# Nanobody substitutions against a Xanthomonadales DUF4902 protein

The target is a DUF4902 domain-containing protein from Xanthomonadales.

Target sequence: MLKTLTSWWKNRQQARREALMFERQVVVSFDDTSVSATFPSGEVQSIAWTDVDCVAIETNDSGPWDADVWWLLEGAATRVAYPQGATGDSEMLDQFSDRFPRFNDAAVIEAVGCTSNARFVCWQRGGEA

Starting nanobody binder, numbered sequentially rather than by an antibody scheme: EVQLVESGGGLVQAGGFLRLSCELRGSRVHLYWVAWFRQAPGKEREFVAGMGGTTEYAEFVKGRFTISRDNAKSTVYLQMSSLKPEDTAIYFCARGPLRRRGTPPEDYDYWGRGTQVTVSS

Co-folded model of the target and the binder:
Amino acid sequence: MLKTLTSWWKNRQQARREALMFERQVVVSFDDTSVSATFPSGEVQSIAWTDVDCVAIETNDSGPWDADVWWLLEGAATRVAYPQGATGDSEMLDQFSDRFPRFNDAAVIEAVGCTSNARFVCWQRGGEA
Amino acid sequence: EVQLVESGGGLVQAGGFLRLSCELRGSRVHLYWVAWFRQAPGKEREFVAGMGGTTEYAEFVKGRFTISRDNAKSTVYLQMSSLKPEDTAIYFCARGPLRRRGTPPEDYDYWGRGTQVTVSS
């Protein structure tokens, strides 16, 4: 019993470490024109700032200990998605606050406290002030 | 640009108290996890307390320190009481993602320059 519980705990800690390592290897960056996310696989997602129609957070309960938190910049034809904890994610949040009028801080706070599957819209083009 | 500015350190006798301040310039403090670390000579930087959606304390704090914030001033505070000589260190504030997962110091994106706390016996 104790050895089984100890093995289970070690396996969960390893899964958490692997998840955190993946998140940090995702690199999100921006320039004056666009946002890009580069994944460890080599995949690149990109969207022009002017093409972003919605900024949202999606949470899911598949993470090792906490719900996974994903940022989404969504346009009509393309989107960029990156996990919280990606390299550059905090600088992206600074950019959202500066670039999007009436960016919804309360939605961000609610999302990071969520432990279930959910979607939180933080900004939407044409949204009410 | 984002800048973290600590203040409030100094020399105090054991059993005394201090309040440290960390002003986040160029940032809205309530959107981030902000933590205090400390570093004594010859030791590694260690977590003290952090605040975001939740509040966390290192075990050695044992209720002696309280972290708080004032969103209007974009400032995080560390109220330290029952200070011991072992608390002597440079205290740093740091900013990271709002959902902090107990990751090491390298996961914070901005650091202050630190404020010295010296506790005499």
């Amino acid at each position: 019993m104790l050895k089984t519980l100890t093995s289970w705990w070690k396996n969960r800690q390893q899964a958490r470490r692997e998840a955190l390592m993946f998140e940090r290897q995702v690199v999100v960056s921006f320039d004056d024109t666009s946002v890009s996310a580069t994944f460890p696989s080599g995949e690149v997602q990109s969207i022009a700032w002017t093409d972003v129609d919605c900024v949202a957070i999606e949470t899911n309960d598949s993470g090792p200990w906490d719900a996974d938190v994903w940022w989404l910049l969504e346009g009509a034809a393309t989107r960029v998605a990156y996990p919280q904890g990606a390299t550059g994610d905090s600088e992206m949040l600074d950019q959202f606050s500066d670039r999007f009028p009436r960016f919804n801080d309360a939605a961000v706070i609610e999302a990071v406290g969520c432990t279930s599957n959910a979607r939180f819209v933080c900004w939407q083009r044409g949204g009410e002030a | 640009e984002v800048q973290l500015v600590e203040s409030g350190g100094g020399l105090v006798q054991a059993g005394g108290f201090l309040r440290l301040s960390c002003e986040l310039r160029g940032s809205r403090v309530h959107l981030y996890w902000v933590a205090w670390f400390r570093q004594a000579p010859g030791k590694e930087r260690e977590f003290v307390a952090g605040m975001g959606g939740t509040t966390e304390y290192a075990e050695f704090v044992k209720g002696r320190f309280t972290i708080s914030r004032d969103n209007a001033k974009s400032t995080v505070y560390l109220q330290m009481s029952s200070l011991k000589p072992e608390d002597t260190a440079i205290y740093f504030c740091a900013r990271g993602p709002l959902r902090r997962r107990g990751t090491p110091p390298e996961d914070y994106d901005y650091w202050g320059r630190g404020t010295q706390v010296t506790v005499s016996s």

All structures and binding effects described here are computed predictions, not measurements.

## The middle of CDR3

Q: Binder Leu98 rests against Ile109 and Val112, two hydrophobic residues on a target helix. What does Leu98Phe do?

A: Predicted affinity is lower, and the starting design remains the parent, the best design so far and the basis for the next. The variant cannot be placed on the target with confidence. A rigid aromatic ring may fit this patch less well than leucine.

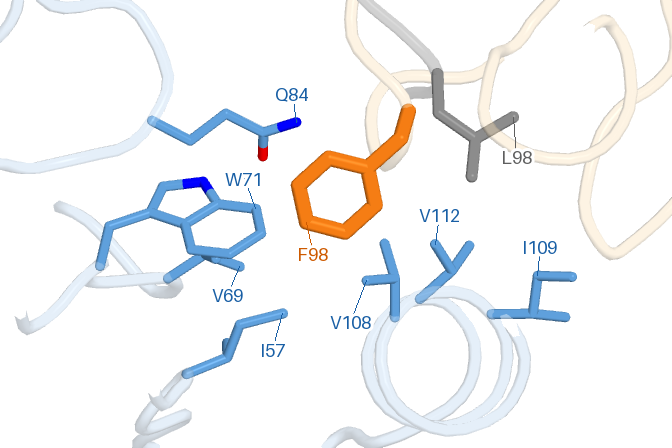
Binder Leu98Phe, with the old side chain in gray, the new one in orange, and target residues including Trp71, Ile109 and Val112 in blue. The close-ups each come from a single predicted structure, whose polar contacts are dashed; the text goes by what most predictions agree on, which may be fewer bonds.

Q: How does Leu98Val, which shortens the side chain meeting target Ile109 and Val112, compare?

A: It scores far below the parent and is dropped. No reliable pose emerges, but valine, which branches close to the backbone, may lack the reach this site needs.

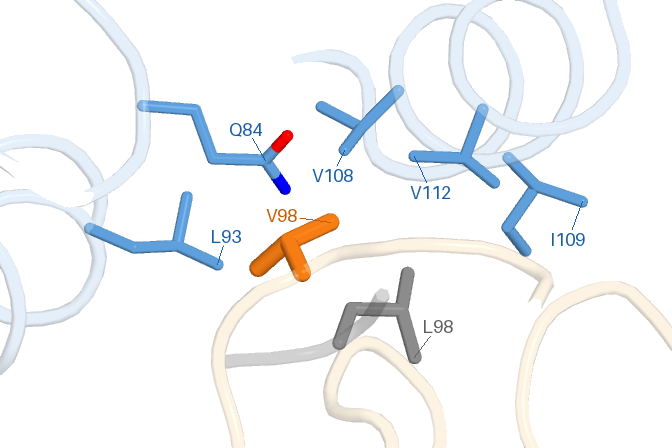
Binder Leu98Val near target Val108, Ile109 and Val112.

Q: What if Leu98Arg brings a charge to the same contact with target Ile109 and Val112?

A: The substitution is predicted to be neutral, so Leu98 stays. Arginine still lies against target Ile109 and makes a backbone hydrogen bond to target Gln84, though the Val112 packing goes. Its long aliphatic stem may partly stand in for leucine, suggesting that reach and shape matter more than hydrophobicity alone.

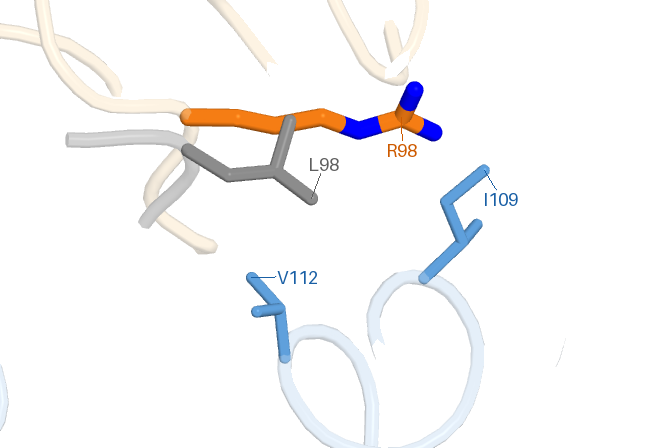
Binder Leu98Arg beside target Ile109 and Val112.

Q: Binder Arg101 only grazes target Arg16 and Leu20. What follows from Arg101Pro?

A: The design ranks higher and becomes the parent. Proline merely brushes target Gly113, but the binder repositions. Binder Ser27 and Tyr32 gain contacts with target Asp94, and binder Arg95 hydrogen-bonds to the backbone of target Ser90, while some other contacts lapse. Stiffening the loop or removing a positive charge near target Arg16 could explain the gain.

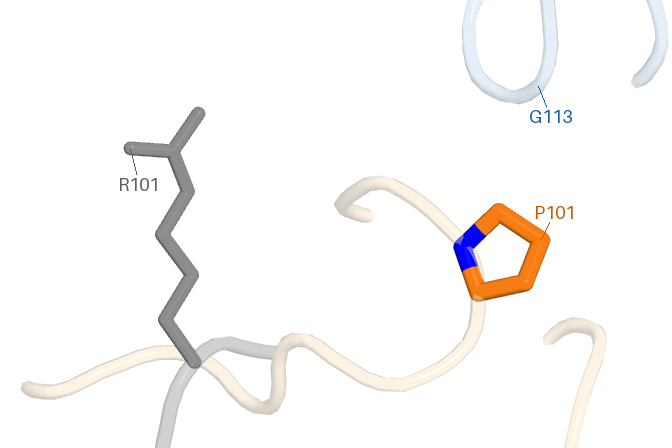
Binder Arg101Pro near target Gly113, with the old binder laid onto the new pose.

Q: Binder Arg99 makes only glancing contact with target Glu23, Gln84, Gly85 and Val112. How does Arg99Tyr fare?

A: Predicted affinity is much lower, and the parent stands. Tyrosine settles against target Gln84 and Gly85, hydrogen-bonding to the Gly85 backbone and to target Asp89. However, the pose moves, and binder Ser27, Tyr32 and Arg95 lose their recently gained contacts. In this version of the loop, a good local fit may come at a cost elsewhere.

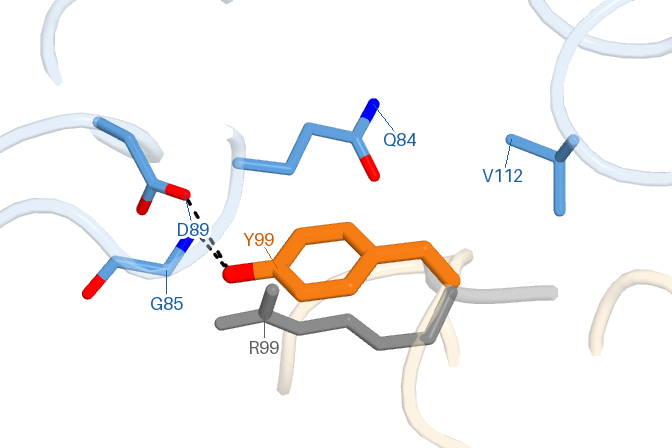
Binder Arg99Tyr with target Gln84, Gly85, Asp89 and Val112, the old binder overlaid on the new pose.

## CDR1 around target Asp105

Q: Binder His30 lies against target Asp105 and hydrogen-bonds to it. What is the effect of His30Gln?

A: The design scores about level with the parent and is not adopted. Glutamine keeps both interactions and also touches target Ile109, while a few contacts with target Ser90 and Asp94 disappear elsewhere. Either polar side chain seems able to supply the hydrogen bond.

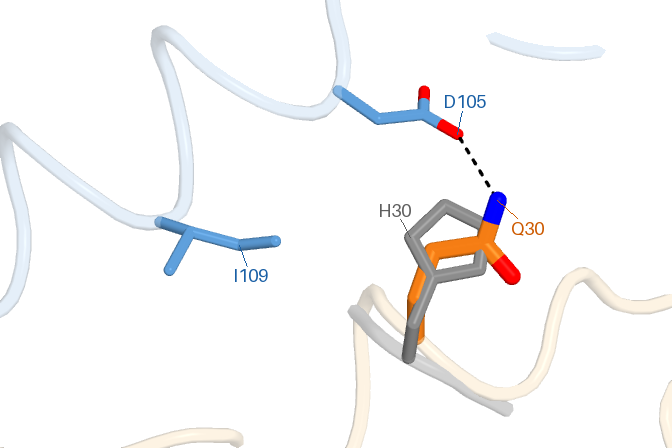
Binder His30Gln with target Asp105 and Ile109.

Q: Binder Leu31 nestles among target Leu93, Asp105 and Val108. What happens with Leu31Tyr?

A: The predicted effect is strongly negative, so leucine is retained. The model gives no dependable arrangement for the complex. Tyrosine is plausibly too bulky, or too polar at its tip, for this largely hydrophobic spot.

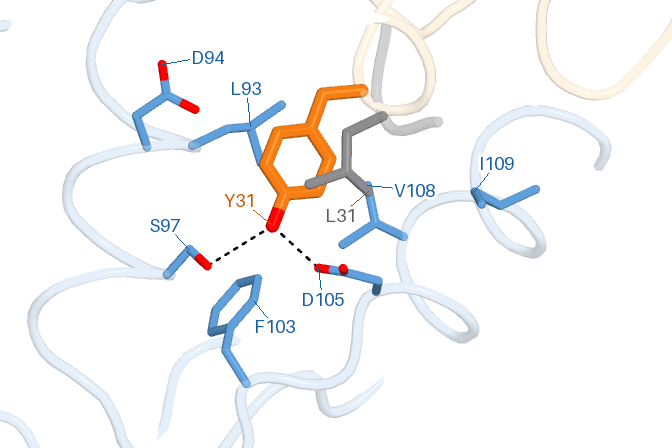
Binder Leu31Tyr amid target residues including Leu93, Phe103, Asp105 and Val108.

## The flanks of CDR3 and neighboring CDR1

Q: Binder Arg95 forms a salt bridge with target Asp94 and a hydrogen bond to the backbone of target Ser90. How does Arg95Met rank?

A: It ranks far lower and is set aside. Methionine only skims target Ser90, and binder Tyr32 also loses packing and a hydrogen bond to target Asp94. A long, flexible side chain apparently cannot replace the charge pairing.

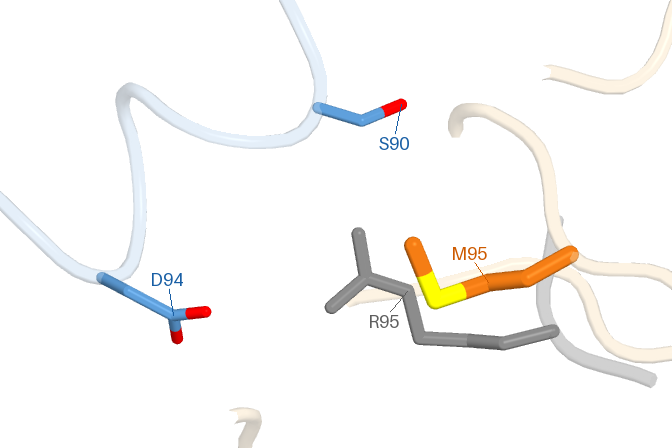
Binder Arg95Met with target Ser90 and Asp94.

Q: Binder Asp109 sits against target Ser90. What comes of Asp109Glu, which adds one methylene group?

A: The substitution is predicted to be strongly deleterious, and Asp109 stays. There is no trustworthy pose from which to read a cause. Since the charge is unchanged, side-chain length or loop geometry may be responsible.

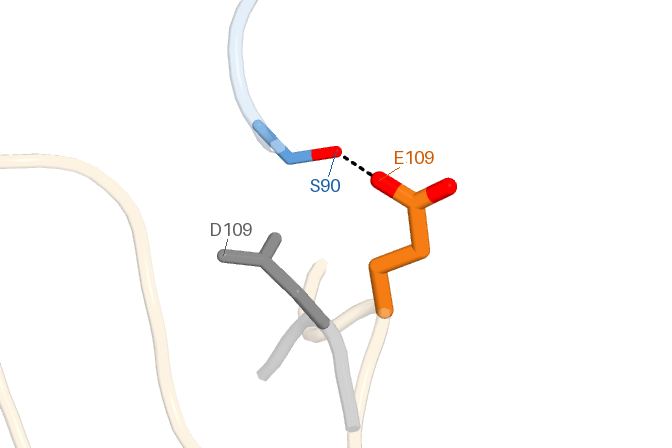
Binder Asp109Glu next to target Ser90.

Q: Binder Leu31 contacts target Leu93, Asp105 and Val108, binder Arg99 brushes the target around Gln84, and binder Asp107 pairs with target Arg24. What do Leu31Ala, Arg99Ile and Asp107Arg do together?

A: The design scores far below the parent, and none is kept. Its placement on the target is uncertain. Lost hydrophobic packing and a reversed charge are both plausible costs, but the three effects cannot be separated.

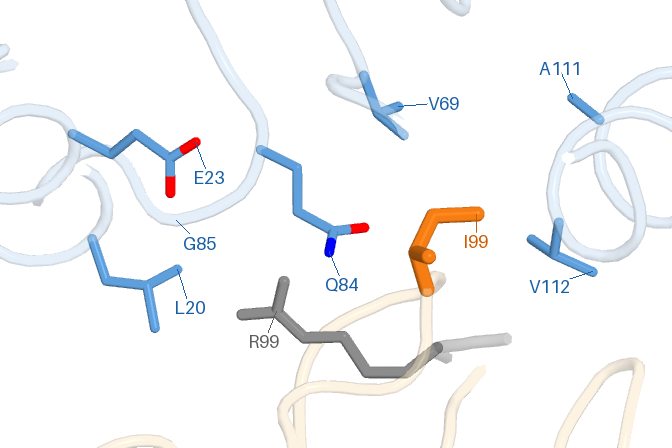
Binder Arg99Ile with target residues including Glu23, Gln84, Gly85 and Val112.

Q: Binder Glu106 hardly reaches target Arg16 and Leu20. What does Glu106Phe change?

A: Predicted affinity is essentially unchanged, as is the parent. The ring lies against target Leu20, Gln84 and Gly85, while contacts around target Ser90 and Asp94 are reshuffled. The gains and losses may simply cancel.

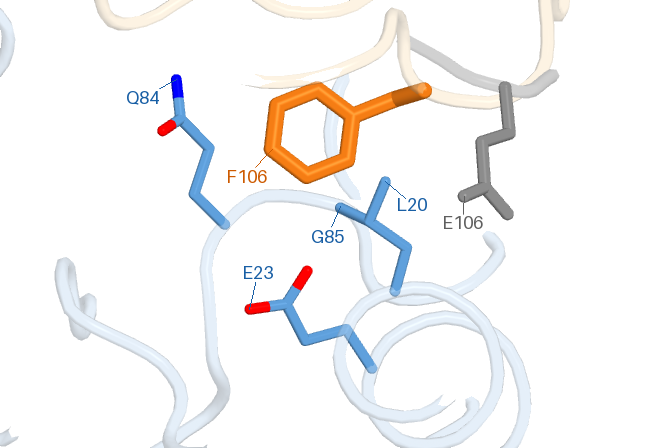
Binder Glu106Phe with target Leu20, Glu23, Gln84 and Gly85, the old binder overlaid on the new pose.

Q: Back at binder Arg95, partner of target Asp94 and Ser90, what does Arg95Leu do?

A: Predicted affinity is far lower, so arginine remains. Leucine scarcely meets target Ser90, the pose moves, and binder Tyr32 again loses contacts with target Asp94. A new salt bridge from binder Asp109 to target Arg24 does not appear to compensate. Both uncharged replacements point to a need for the Arg95 salt bridge.

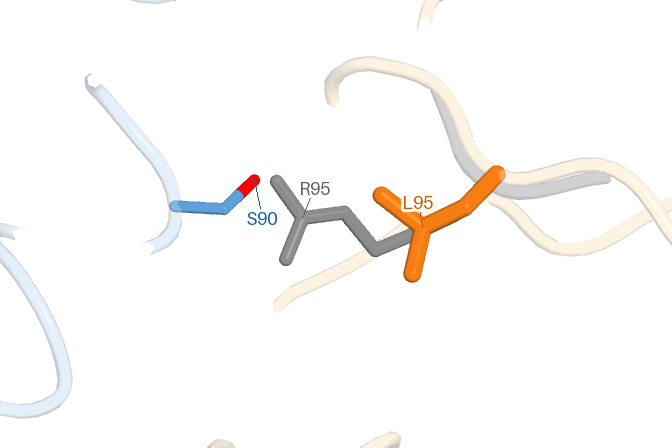
Binder Arg95Leu near target Ser90, with the old binder laid onto the new pose.

## CDR1 and CDR3 along target residues 84 to 94

Q: Binder Tyr32 leans on target Leu93 and Asp94, hydrogen-bonding to the latter's side chain and backbone. How does Tyr32His fare?

A: It ranks far lower and is discarded. In a shifted pose, histidine touches target Ser90 and Leu93 and still hydrogen-bonds to target Asp94, though not to its backbone. A hydrogen bond here is evidently not enough, and the site may prefer a larger, less polar ring.

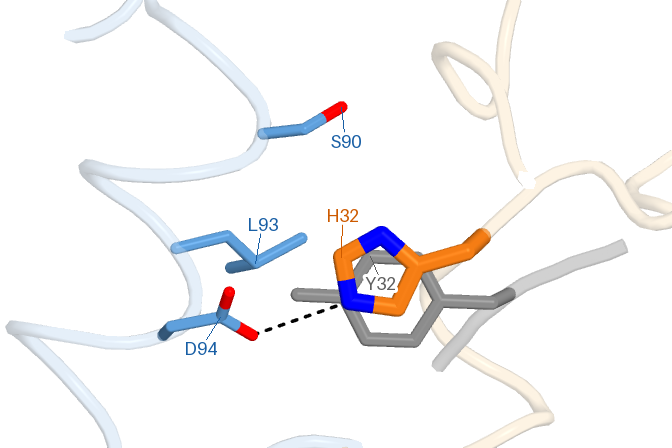
Binder Tyr32His with target Ser90, Leu93 and Asp94.

Q: Binder Arg99 lightly touches target Glu23, Gln84, Gly85 and Val112, while binder Gly102 and Pro104 have no consistent partners. What results from combining Arg99Tyr, Gly102Ser and Pro104Asp?

A: The predicted effect is positive, and all three enter the parent. The pose shifts, with binder Tyr99 lying against target Gln84, Gly85 and Asp89 and making the same hydrogen bonds as before. Binder Asp104 forms a salt bridge with target Arg17, which binder Ser102 just brushes.

Arg99Tyr alone is strongly deleterious in the same parent, so one or both companions make the difference. The new salt bridge is a plausible reason, as is altered loop flexibility, but neither companion is tested alone.

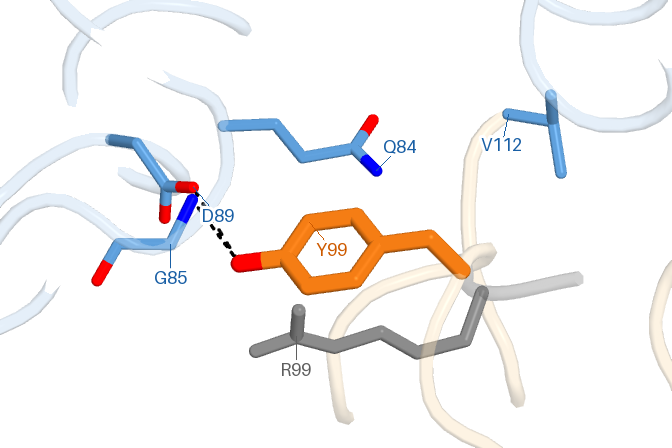
Binder Arg99Tyr in the combined design, with target Gln84, Gly85, Asp89 and Val112 and the old binder overlaid on the new pose.

Q: Binder Tyr32 now rests on target Leu93 and still hydrogen-bonds to target Asp94. What happens when Tyr32Phe removes its hydroxyl?

A: Predicted affinity is higher, making this the new parent. Phenylalanine gives up those hydrogen bonds and fits against target Ser90 and Leu93, while binder Ser27 regains its bond to target Asp94. Elsewhere, binder Asp107 loses its salt bridge to target Arg24. Taken with the histidine result, this suggests that packing by a six-membered ring matters more here than hydrogen bonding.

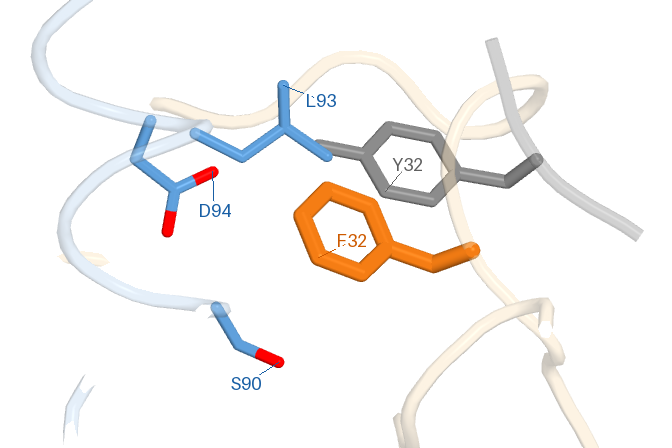
Binder Tyr32Phe with target Ser90, Leu93 and Asp94.

## Charged residues across the binder loops

Q: Binder Arg28 contacts target Ser97 and forms a salt bridge with target Asp105. Binder Glu56, in CDR2, lies against target Trp9, and binder Asp107 now pairs with target Arg17. How does a design with Arg28Glu, Glu56Tyr and Asp107Gln compare?

A: It scores far below the parent and is not carried forward. The complex cannot be modelled reliably. Removing the charge pairing of both salt bridges is a likely cost, although no single substitution can be blamed.

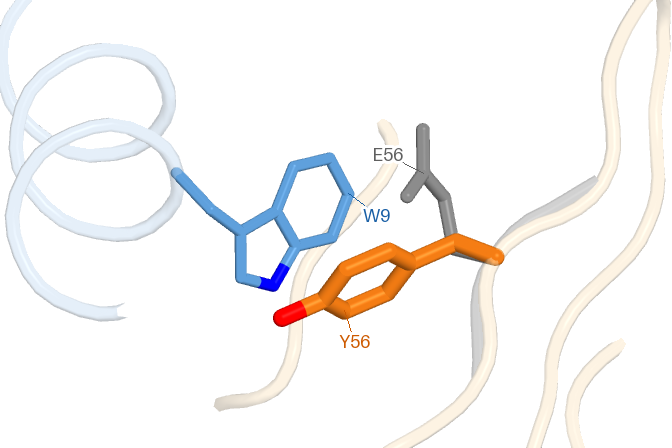
Binder Glu56Tyr beside target Trp9, with the variant laid onto the earlier design's pose.

Q: Binder Arg100 touches target Leu20 and sits near the like charges of target Arg17 and Arg24. What does Arg100Met do?

A: It is predicted to be neutral, and Arg100 stays. Methionine rests against target Arg17 instead of Leu20. Any relief from repulsion may be small, or offset by the change in packing.

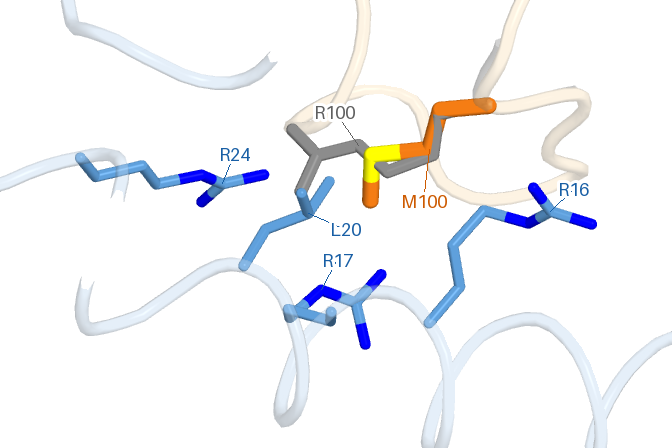
Binder Arg100Met among target Arg16, Arg17, Leu20 and Arg24.

Q: Binder Asp107 has a salt bridge to target Arg17. What is the effect of Asp107Arg alone?

A: The predicted effect is strongly negative, so aspartate is kept. The new arginine finds no lasting target contact, and binder Tyr99 loses its packing against target Gly85 and Asp89, though some contacts form elsewhere. This arginine-rich part of the target probably favors an acidic partner at this position.

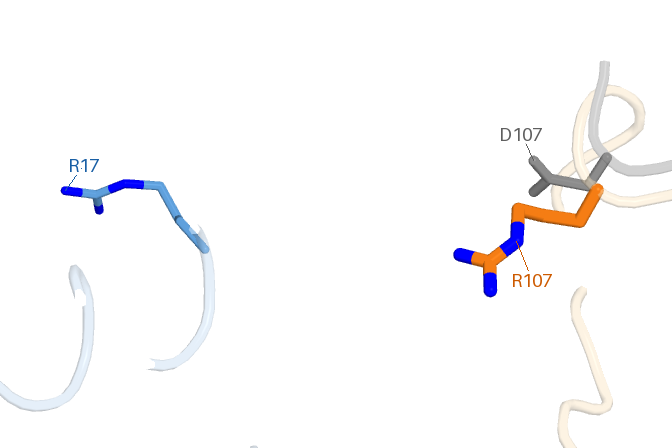
Binder Asp107Arg near target Arg17.

## The whole interface

The best design overall carries Tyr32Phe, Arg99Tyr, Arg101Pro, Gly102Ser and Pro104Asp. It ranks far higher than the starting design, and its interface is predicted with confidence.

Final sequence: EVQLVESGGGLVQAGGFLRLSCELRGSRVHLFWVAWFRQAPGKEREFVAGMGGTTEYAEFVKGRFTISRDNAKSTVYLQMSSLKPEDTAIYFCARGPLYRPSTDPEDYDYWGRGTQVTVSS

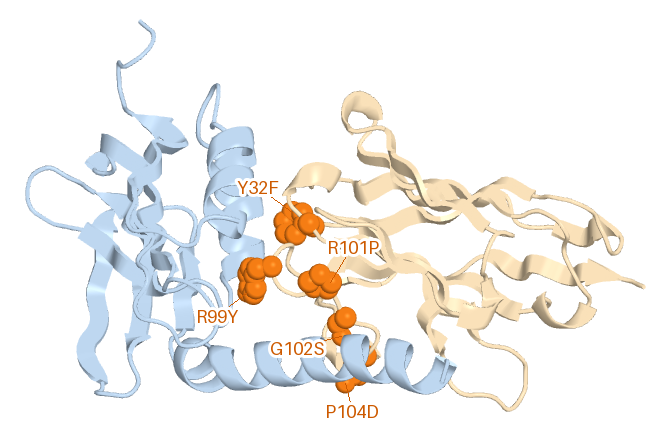
The final complex, with the target in pale blue, the binder in pale orange and the side chains that differ from the start as orange spheres.

## What this target wants from a binder

The predictions favor charges matched to each region of the target. Binder Arg95 and Arg28 pair with target Asp94 and Asp105, while binder Asp104 and Asp107 face target Arg17. Single substitutions support Arg95 and Asp107 most directly.

They also favor hydrophobic side chains of particular shapes: leucine at binder position 31 against target Leu93 and Val108, phenylalanine at 32 against target Ser90 and Leu93, and leucine at 98 against target Val112, with arginine tolerated there. Binder Trp33, Glu56 and Thr103 additionally meet target Trp9 in the final model.

Within CDR3, the predictions favor Pro101, and favor Tyr99 only in the design that also has Ser102 and Asp104. Binder positions 30, 100 and 106 accept the replacements tried without a predicted gain.

The changes they disfavor in the binder are hydrophobic replacements for Arg95, a positive charge at 107, tyrosine at 31, histidine at 32, valine or phenylalanine at 98, and even the conservative glutamate at 109.